The target was glutathione S-transferase GstB from Hyphomicrobiales.

Target sequence: MRRLWGRLNSVNVQKAVWALDEAGLPYERVEAGGAHGVVDDPAYRRLNPNGLVPTLEEDGFVLWESNAILRHIARRAGPLALPADPQGAARIDQWLDWQATSFTPAMRDAFWQLYRAPATERDHAAVQASLARTEPLAAILDAHLKGRDFVVGTSVSIADIALACAAHRWLHLPVERVGRPEMTRWLAGLAGRPAAARALGEPIG

Starting nanobody, numbered sequentially along the chain: QVQLQESGGGLVQAGGSLRLSCAASGNIDSLPIVGWYRQAPGKEREFVAAIPKYEEPAYADSVKGRFTISRDNAKNTVYLQMNSLKPEDTAVYYCASIGVFYWGQGTQVTVSS

Computed backbone of the complex, before any changes:
């Protein structure tokens, strides 16, 4: 029995949902976090002491951190299997770490101010600083994608999943940005996949 | 909720042109990225073109230079101008919002050799 805890409009829950569906792994998703609550309950905190989503349960095994969940799925044989060669696997790790430590954090203030803060309390300077931090990172990903259908190799990988969920947030912020046509092409190509369409099916929030 | 409706499909000879339209029932400004996908018989649905609200359009390699996507927010409409059509462009063409997926019903394009 596999269970994934988390509201679907969380960028990190979207990563896990997409990877599970892409890998053809059956699971039950249980609403948690945001308006659904649950994450402060003592029972939930015993599963995930951070009080965050997603949390994966799998036959008595419990795992938190969305990119750890992606790596766990990718250790299976199948469509998301890590490359056998160590350098290919290292490139996937490189992009996962970059997504988690650089790309998504850079846009966090813009996202928070535009979607979570009350409009009357919105900090426009924080939005602009966040956009300025994100633009060079978006440029790095866009340049990398020139001539590539996937971030690493010739088929979808967990690097694509993690980065596409972040890029989806970035490209859907209601702000003007420098045009990133390779990122847009790559995201749109991935988003038509059934697993991606299901995972990204709710507005960002 | 936004509804998307495609129009402008039809039968055309190879080398010809068609212009597809995608009309939105709601405010298309609320849709940051709108695009076109297509599905030929017996094949998976594939990406054709996308246009973000504030950014340059993007295209699949198979259509670059032949197809142009454009967006008229005042008319709540996205267009796909298809030039130099080939028999392999034969498919049902779907308009979609990318991200929060609303799909149109599809419009048939048939390119005769």
């Amino acid at each position: 029995m596999r269970r994934l805890w988390g509201r679907l409009n969380s960028v990190n829950v979207q990563k896990a949902v997409w990877a599970l569906d892409e890998a053809g792994l059956p699971y039950e998703r249980v609403e948690a976090g945001g308006a659904h609550g649950v994450v402060d309950d003592p029972a939930y905190r015993r599963l995930n002491p951070n009080g965050l989503v997603p949390t994966l349960e799998e036959d008595g095994f419990v795992l938190w951190e969305s990119n750890a969940i992606l790596r766990h799925i990718a250790r299976r044989a199948g469509p998301l299997a890590l490359p056998a060669d160590p350098q290919g696997a290292a490139r996937i790790d490189q992009w996962l770490d970059w997504q988690a430590t650089s790309f998504t954090p850079a846009m966090r203030d813009a996202f928070w101010q535009l979607y979570r803060a009350p409009a009357t309390e919105r900090d426009h300077a924080a939005v602009q600083a966040s956009l300025a931090r994100t633009e060079p990172l978006a440029a790095i990903l866009d340049a990398h994608l020139k001539g590539r259908d996937f971030v690493v190799g010739t088929s979808v990988s967990i690097a694509d999943i993690a980065l596409a969920c972040a890029a989806h947030r970035w490209l859907h912020l209601p702000v003007e940005r420098v045009g990133r046509p390779e990122m847009t092409r790559w995201l749109a190509g991935l988003a038509g996949r059934p697993a991606a369409a299901r995972a990204l099916g709710e507005p960002i929030g | 909720q936004v509804q998307l409706q495609e129009s402008g499909g039809g039968l055309v000879q190879a080398g010809g042109s068609l212009r597809l339209s995608c009309a939105a029932s709601g405010n298309i400004d609320s849709l940051p990225i709108v695009g076109w996908y297509r599905q030929a018989p017996g094949k998976e649905r594939e990406f054709v073109a996308a246009i973000p609200k504030y950014e340059e359009p993007a295209y699949a390699d198979s259509v670059k230079g032949r197809f142009t996507i454009s967006r008229d927010n005042a008319k709540n409409t996205v267009y796909l101008q298809m030039n130099s059509l080939k028999p392999e462009d034969t498919a049902v063409y779907y308009c979609a919002s990318i991200g929060v997926f609303y799909w149109g019903q599809g419009t048939q394009v048939t390119v005769s050799s």

None of these binders was made or assayed, so every structure and binding effect is a prediction.

## Variant 1: Y54S

Y54S rendered the binder more potent in the prediction. In CDR2, Tyr54 had rested against the target's Val175 and Glu176, whereas the small serine made no lasting contact. Lost packing does not explain a gain, though the ring may have been awkward to accommodate. This variant became the incumbent, the best design so far.

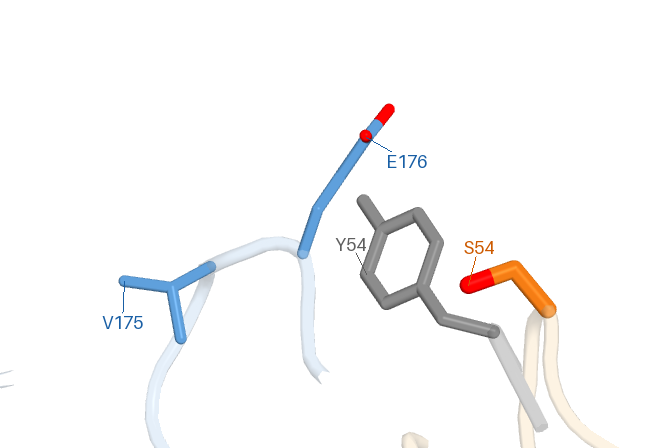
Y54S near target Val175 and Glu176, with the old side chain gray, the new one orange and target residues blue. The close-ups each come from a single predicted structure, whose polar contacts are dashed; a bond that most other predictions lack is treated as absent in the text.

## Variant 2: G99N

With G99N, predicted affinity fell sharply. Gly99, in CDR3, had only grazed the target's His168, His172, Leu200 and Gly201, and the variant could not be placed reliably on the target. In this setting, the loop may have depended on glycine's small size or flexibility.

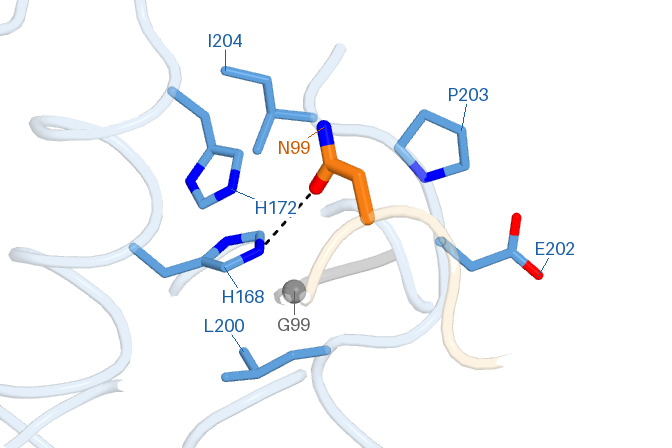
G99N with target His168, His172, Leu200 and Glu202 to Ile204.

## Variant 3: G99R

Modelled binding under G99R was severely impaired, and no dependable binding arrangement emerged. Arginine is long and positively charged, plausibly a poor match for a spot where glycine had just brushed two target histidines.

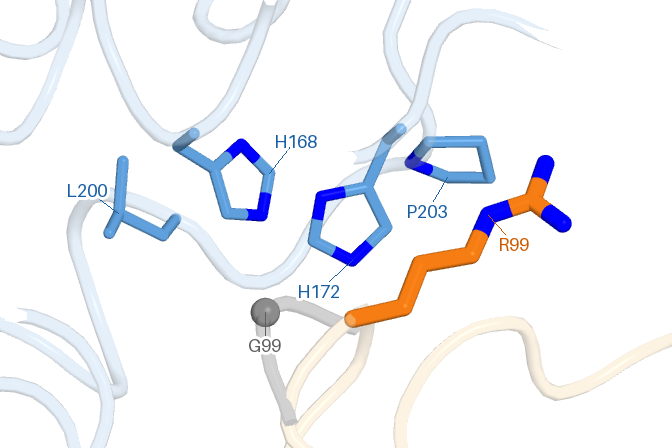
G99R with target His168, His172, Leu200 and Pro203.

## Variant 4: I33D

Swapping in I33D left a much weaker predicted binder, with no trustworthy position on the target. Ile33, in CDR1, had packed against the target's Leu171 and His172. Aspartate probably gave up that nonpolar fit while bringing a charge that is costly to bury.

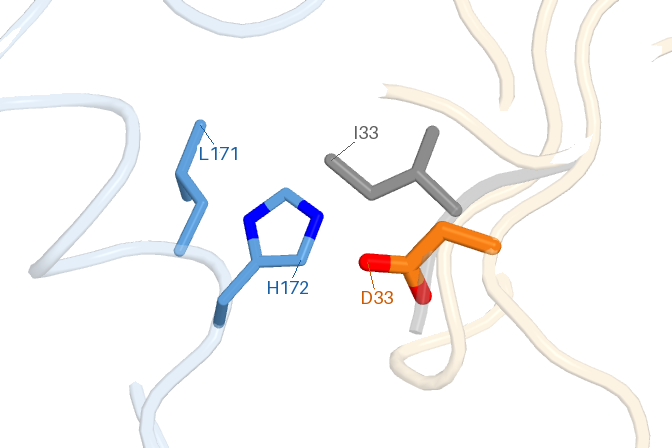
I33D, overlaid on the earlier design's pose, with target Leu171 and His172.

## Variant 5: G99S and F101W

G99S with F101W rendered the binder far less potent in the model, and its placement became uncertain. In CDR3, Phe101 had lain against the target's Ala191 and Ala197. Both substitutions added bulk to the same loop, so either could have been responsible.

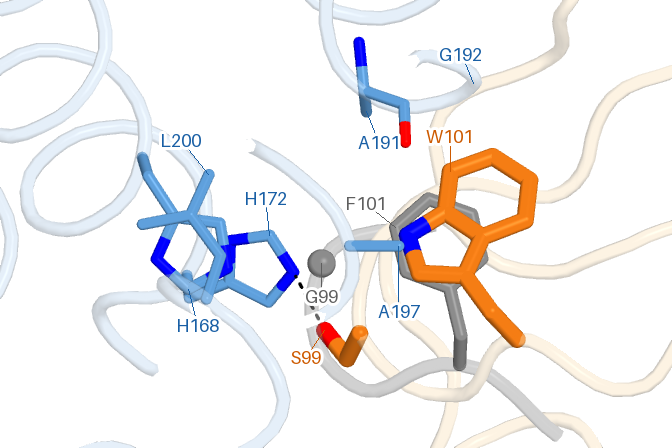
G99S and F101W with target His168, His172, Ala191, Gly192, Ala197 and Leu200.

## Variant 6: P32T and A50S

With P32T and A50S, computed affinity dropped steeply, and no convincing complex formed. Pro32 in CDR1 had leaned on the target's His172, while Ala50 in CDR2 had skimmed its Thr184 and Ala188. Each substitution put a hydroxyl in place of a nonpolar group, but their effects could not be separated.

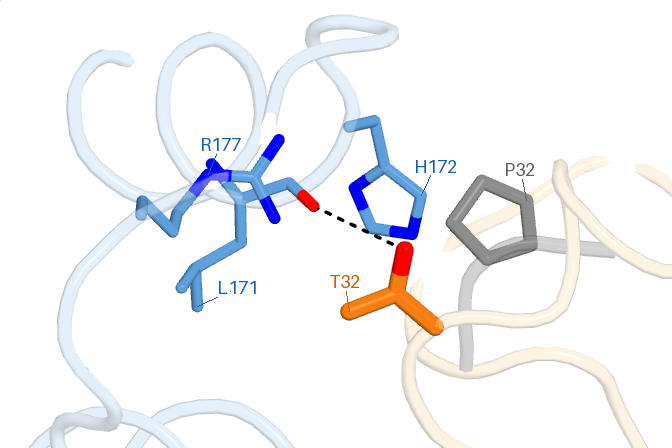
P32T with target Leu171, His172 and Arg177.

## Variant 7: G99L

Predicted binding under G99L was badly impaired, again without a reliable placement. Polar, charged and now hydrophobic replacements for the binder's Gly99 had all fared poorly, suggesting that the loop, as it then sat, had little room for a side chain.

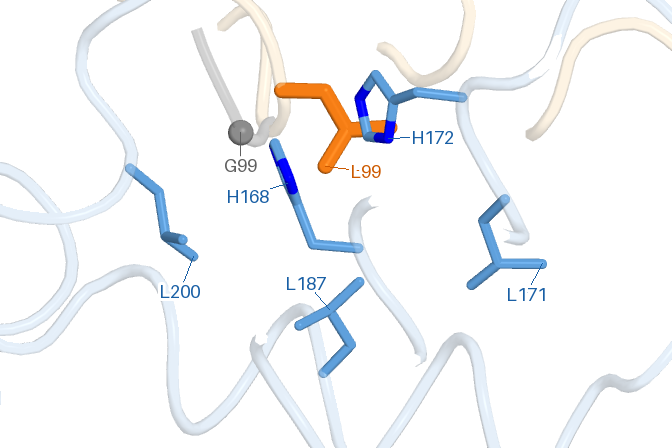
G99L, overlaid on the earlier design's pose, with target His168, Leu171, His172, Leu187 and Leu200.

## Variant 8: F101N

Swapping in F101N gave a stronger predicted binder. The phenyl ring had covered the target's Ala191 and Ala197, whereas Asn101 settled against its Gly201. An aromatic group was evidently dispensable, and a smaller, polar residue may have let CDR3 sit more comfortably. F101N joined Y54S in the incumbent.

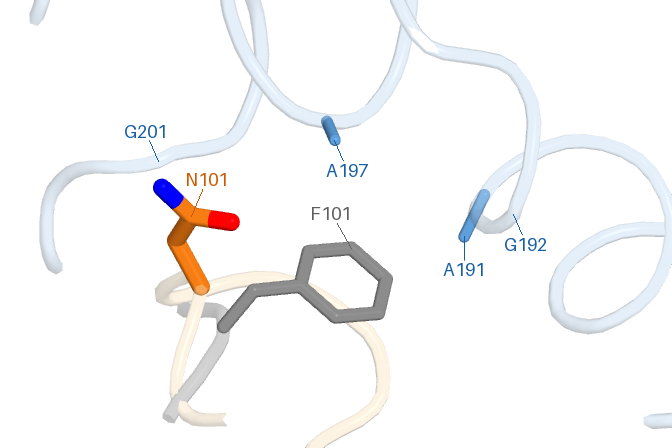
F101N with target Ala191, Gly192, Ala197 and Gly201.

## Variant 9: A58V and V100G

A58V with V100G rendered the binder more potent in the model. In CDR2, Val58 kept alanine's contacts with the target's Thr184 and Arg185 and also reached Pro181, a natural partner for its extra methyl groups. In CDR3, Val100 had packed on the target's Pro203, while Gly100 only brushed Leu200 and Gly201. The binder's Ile33 gained contact with target Thr184 as its Pro52 lost it.

Better packing, a freer loop or both could have helped. Both substitutions were carried forward.

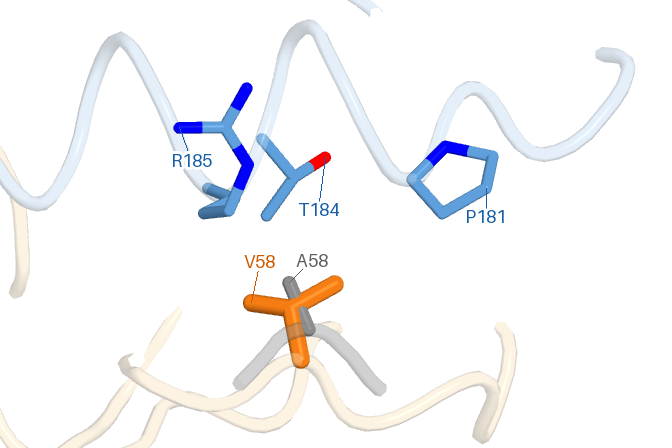
A58V with target Pro181, Thr184 and Arg185.

## Variant 10: E56N and G99L

With E56N and G99L, expected affinity fell a long way. Position 56 in CDR2 had no steady target contact before or after. The incumbent's Gly99 now hydrogen-bonded through its backbone to the target's His168, and Leu99 replaced this with packing on His168 and His172. The backbone bond from the binder's Ile98 to His172 also vanished. Leucine was the likelier cause, given variant 7, although E56N was never tested alone.

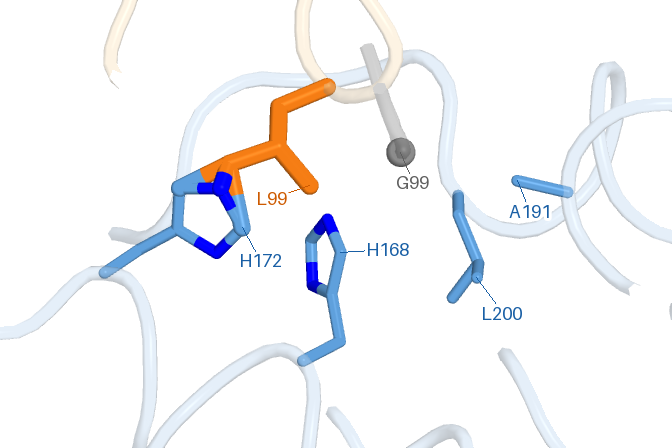
G99L with target His168, His172, Ala191 and Leu200.

## Variant 11: P32I and G99N

Modelled binding under P32I and G99N was improved. Ile32 packed on the target's His172, as proline had. Asn99 gave up glycine's bond to target His168, but packed on His172 and Pro203 and hydrogen-bonded to the backbone of Ile204, a role suited to its amide. The binder's Ile98 lost its backbone bond to His172, while its Ile33, Ile98 and Asn101 gained packing on target His172, Ala191 and Ala197, respectively.

G99N alone had been very damaging in variant 2. P32I or the intervening substitutions, perhaps the neighboring Gly100, may have made room for it. The pair entered the incumbent together.

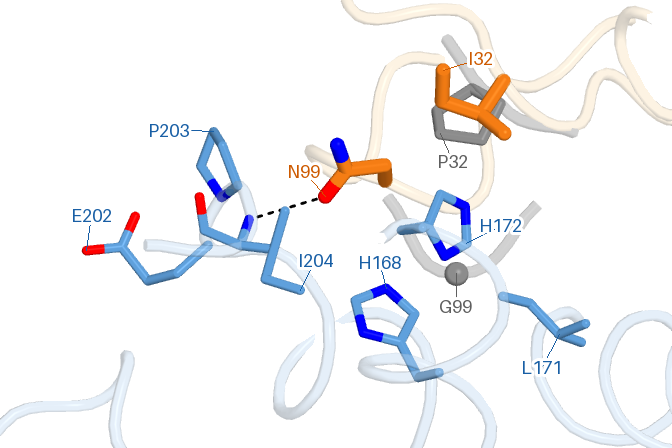
P32I and G99N, with the old binder overlaid on the new pose, near target His168, Leu171, His172 and Glu202 to Ile204.

## Variant 12: I33F

Swapping in I33F left a far weaker predicted binder. Phe33 kept isoleucine's contacts with the target's His172 and Thr184 but traded Leu171 for Ala188, and the binder's Glu55 came away from target Gly179. Hydrophobicity alone seemed insufficient: the flat ring probably fitted less well than the compact, branched chain.

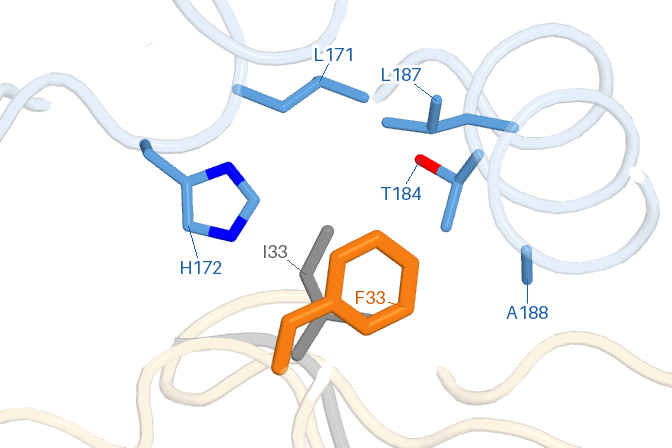
I33F with target Leu171, His172, Thr184, Leu187 and Ala188.

## Variant 13: N99D

N99D rendered the binder less potent in the prediction. Asp99 still packed on the target's His172 and formed a hydrogen bond to it, but lost Pro203 and the bond to the Ile204 backbone. The binder's Ile33 also slipped off target Thr184. Aspartate has nearly asparagine's shape but carries a charge and lacks the amide donor, which may explain the lost link to Ile204.

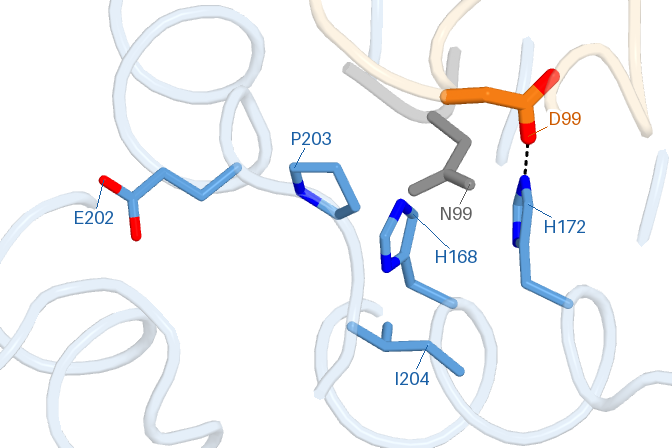
N99D with target His168, His172 and Glu202 to Ile204.

## Variant 14: I33K

With I33K, computed affinity plunged, and the binder found no credible position. Ile33 had nestled against the target's Leu171, His172 and Thr184. Both charges had now been poorly tolerated there, consistent with a site that needs a snug nonpolar side chain.

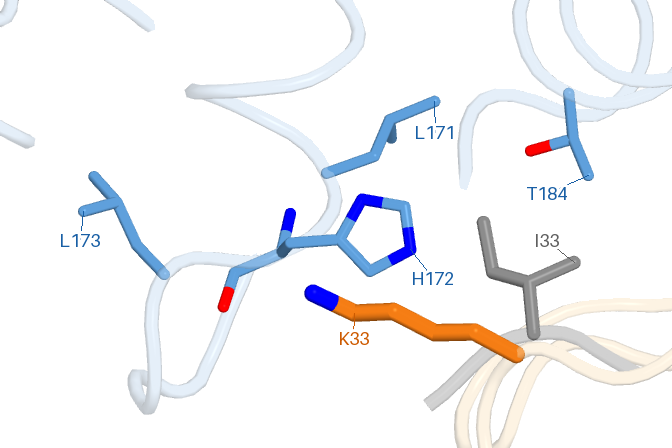
I33K, overlaid on the earlier design's pose, with target Leu171 to Leu173 and Thr184.

## Variant 15: I33G and E55R

Predicted binding under I33G and E55R was greatly impaired, with no well-defined complex. Glycine removed the side chain that had packed on the target's Leu171, His172 and Thr184. In CDR2, Glu55 had touched target Gly179 and formed a salt bridge with Arg177, which another arginine would tend to repel. Either change might have sufficed.

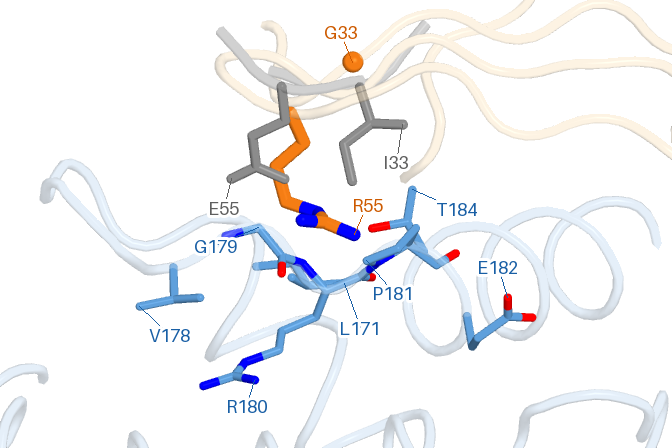
I33G and E55R, overlaid on the earlier design's pose, with target Leu171, Val178 to Glu182 and Thr184.

## Variant 16: I98T and G100H

Swapping in I98T and G100H left a much weaker binder in the model. In CDR3, Thr98 kept isoleucine's packing on the target's Ala188 and Ala191, exchanged packing on His172 for a hydrogen bond, and bonded through its backbone to His168. His100 rested on target Pro203, which glycine had only skimmed, while the binder's Ile33 lost target Thr184.

The added contacts do not explain the decline. A less hydrophobic residue 98 or a stiffer loop may have contributed.

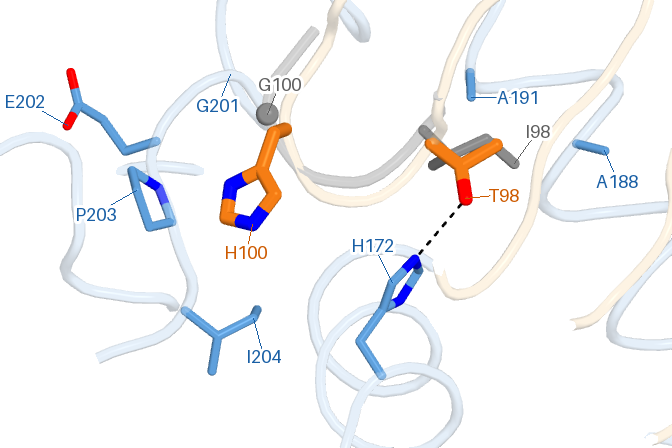
I98T and G100H with target His172, Ala188, Ala191 and Gly201 to Ile204.

## What the target favored

Variant 11 was the best overall, carrying P32I, Y54S, A58V, G99N, V100G and F101N. Its predicted binding was far stronger than the starting design's, and its interface was modelled with confidence.

Final sequence: QVQLQESGGGLVQAGGSLRLSCAASGNIDSLIIVGWYRQAPGKEREFVAAIPKSEEPVYADSVKGRFTISRDNAKNTVYLQMNSLKPEDTAVYYCASINGNYWGQGTQVTVSS

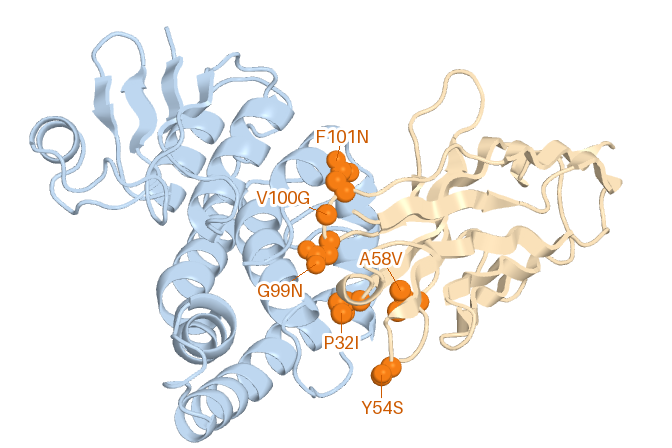
The final complex, with the target pale blue, the binder pale orange and side chains that differ from the start as orange spheres.

The predictions favored branched nonpolar side chains against the target's helices. The binder's Ile32, Ile33 and Ile98 gathered around target His172, with Ile33 also reaching Leu171 and Thr184, and Val58 covered target Pro181, Thr184 and Arg185. The framework residues Tyr37, Arg45, Phe47 and Trp103, never varied, lay along target Ala188, Gly189 and Gly192.

Against the target's loops, the favored design used polar partners: Glu55 for target Arg177, and the neutral amide of Asn99 for the Ile204 backbone. Asn99 was tolerated only in the later setting that included Ile32 and Gly100. Small polar residues were preferred to the original aromatics at binder positions 54 and 101.

The predictions argued against a charge or an aromatic ring at binder position 33, and against leucine, arginine or aspartate at 99. Removing the side chain at 33, reversing the charge at 55, making 98 polar and enlarging 100 also looked unfavorable, though each was tried only alongside another substitution.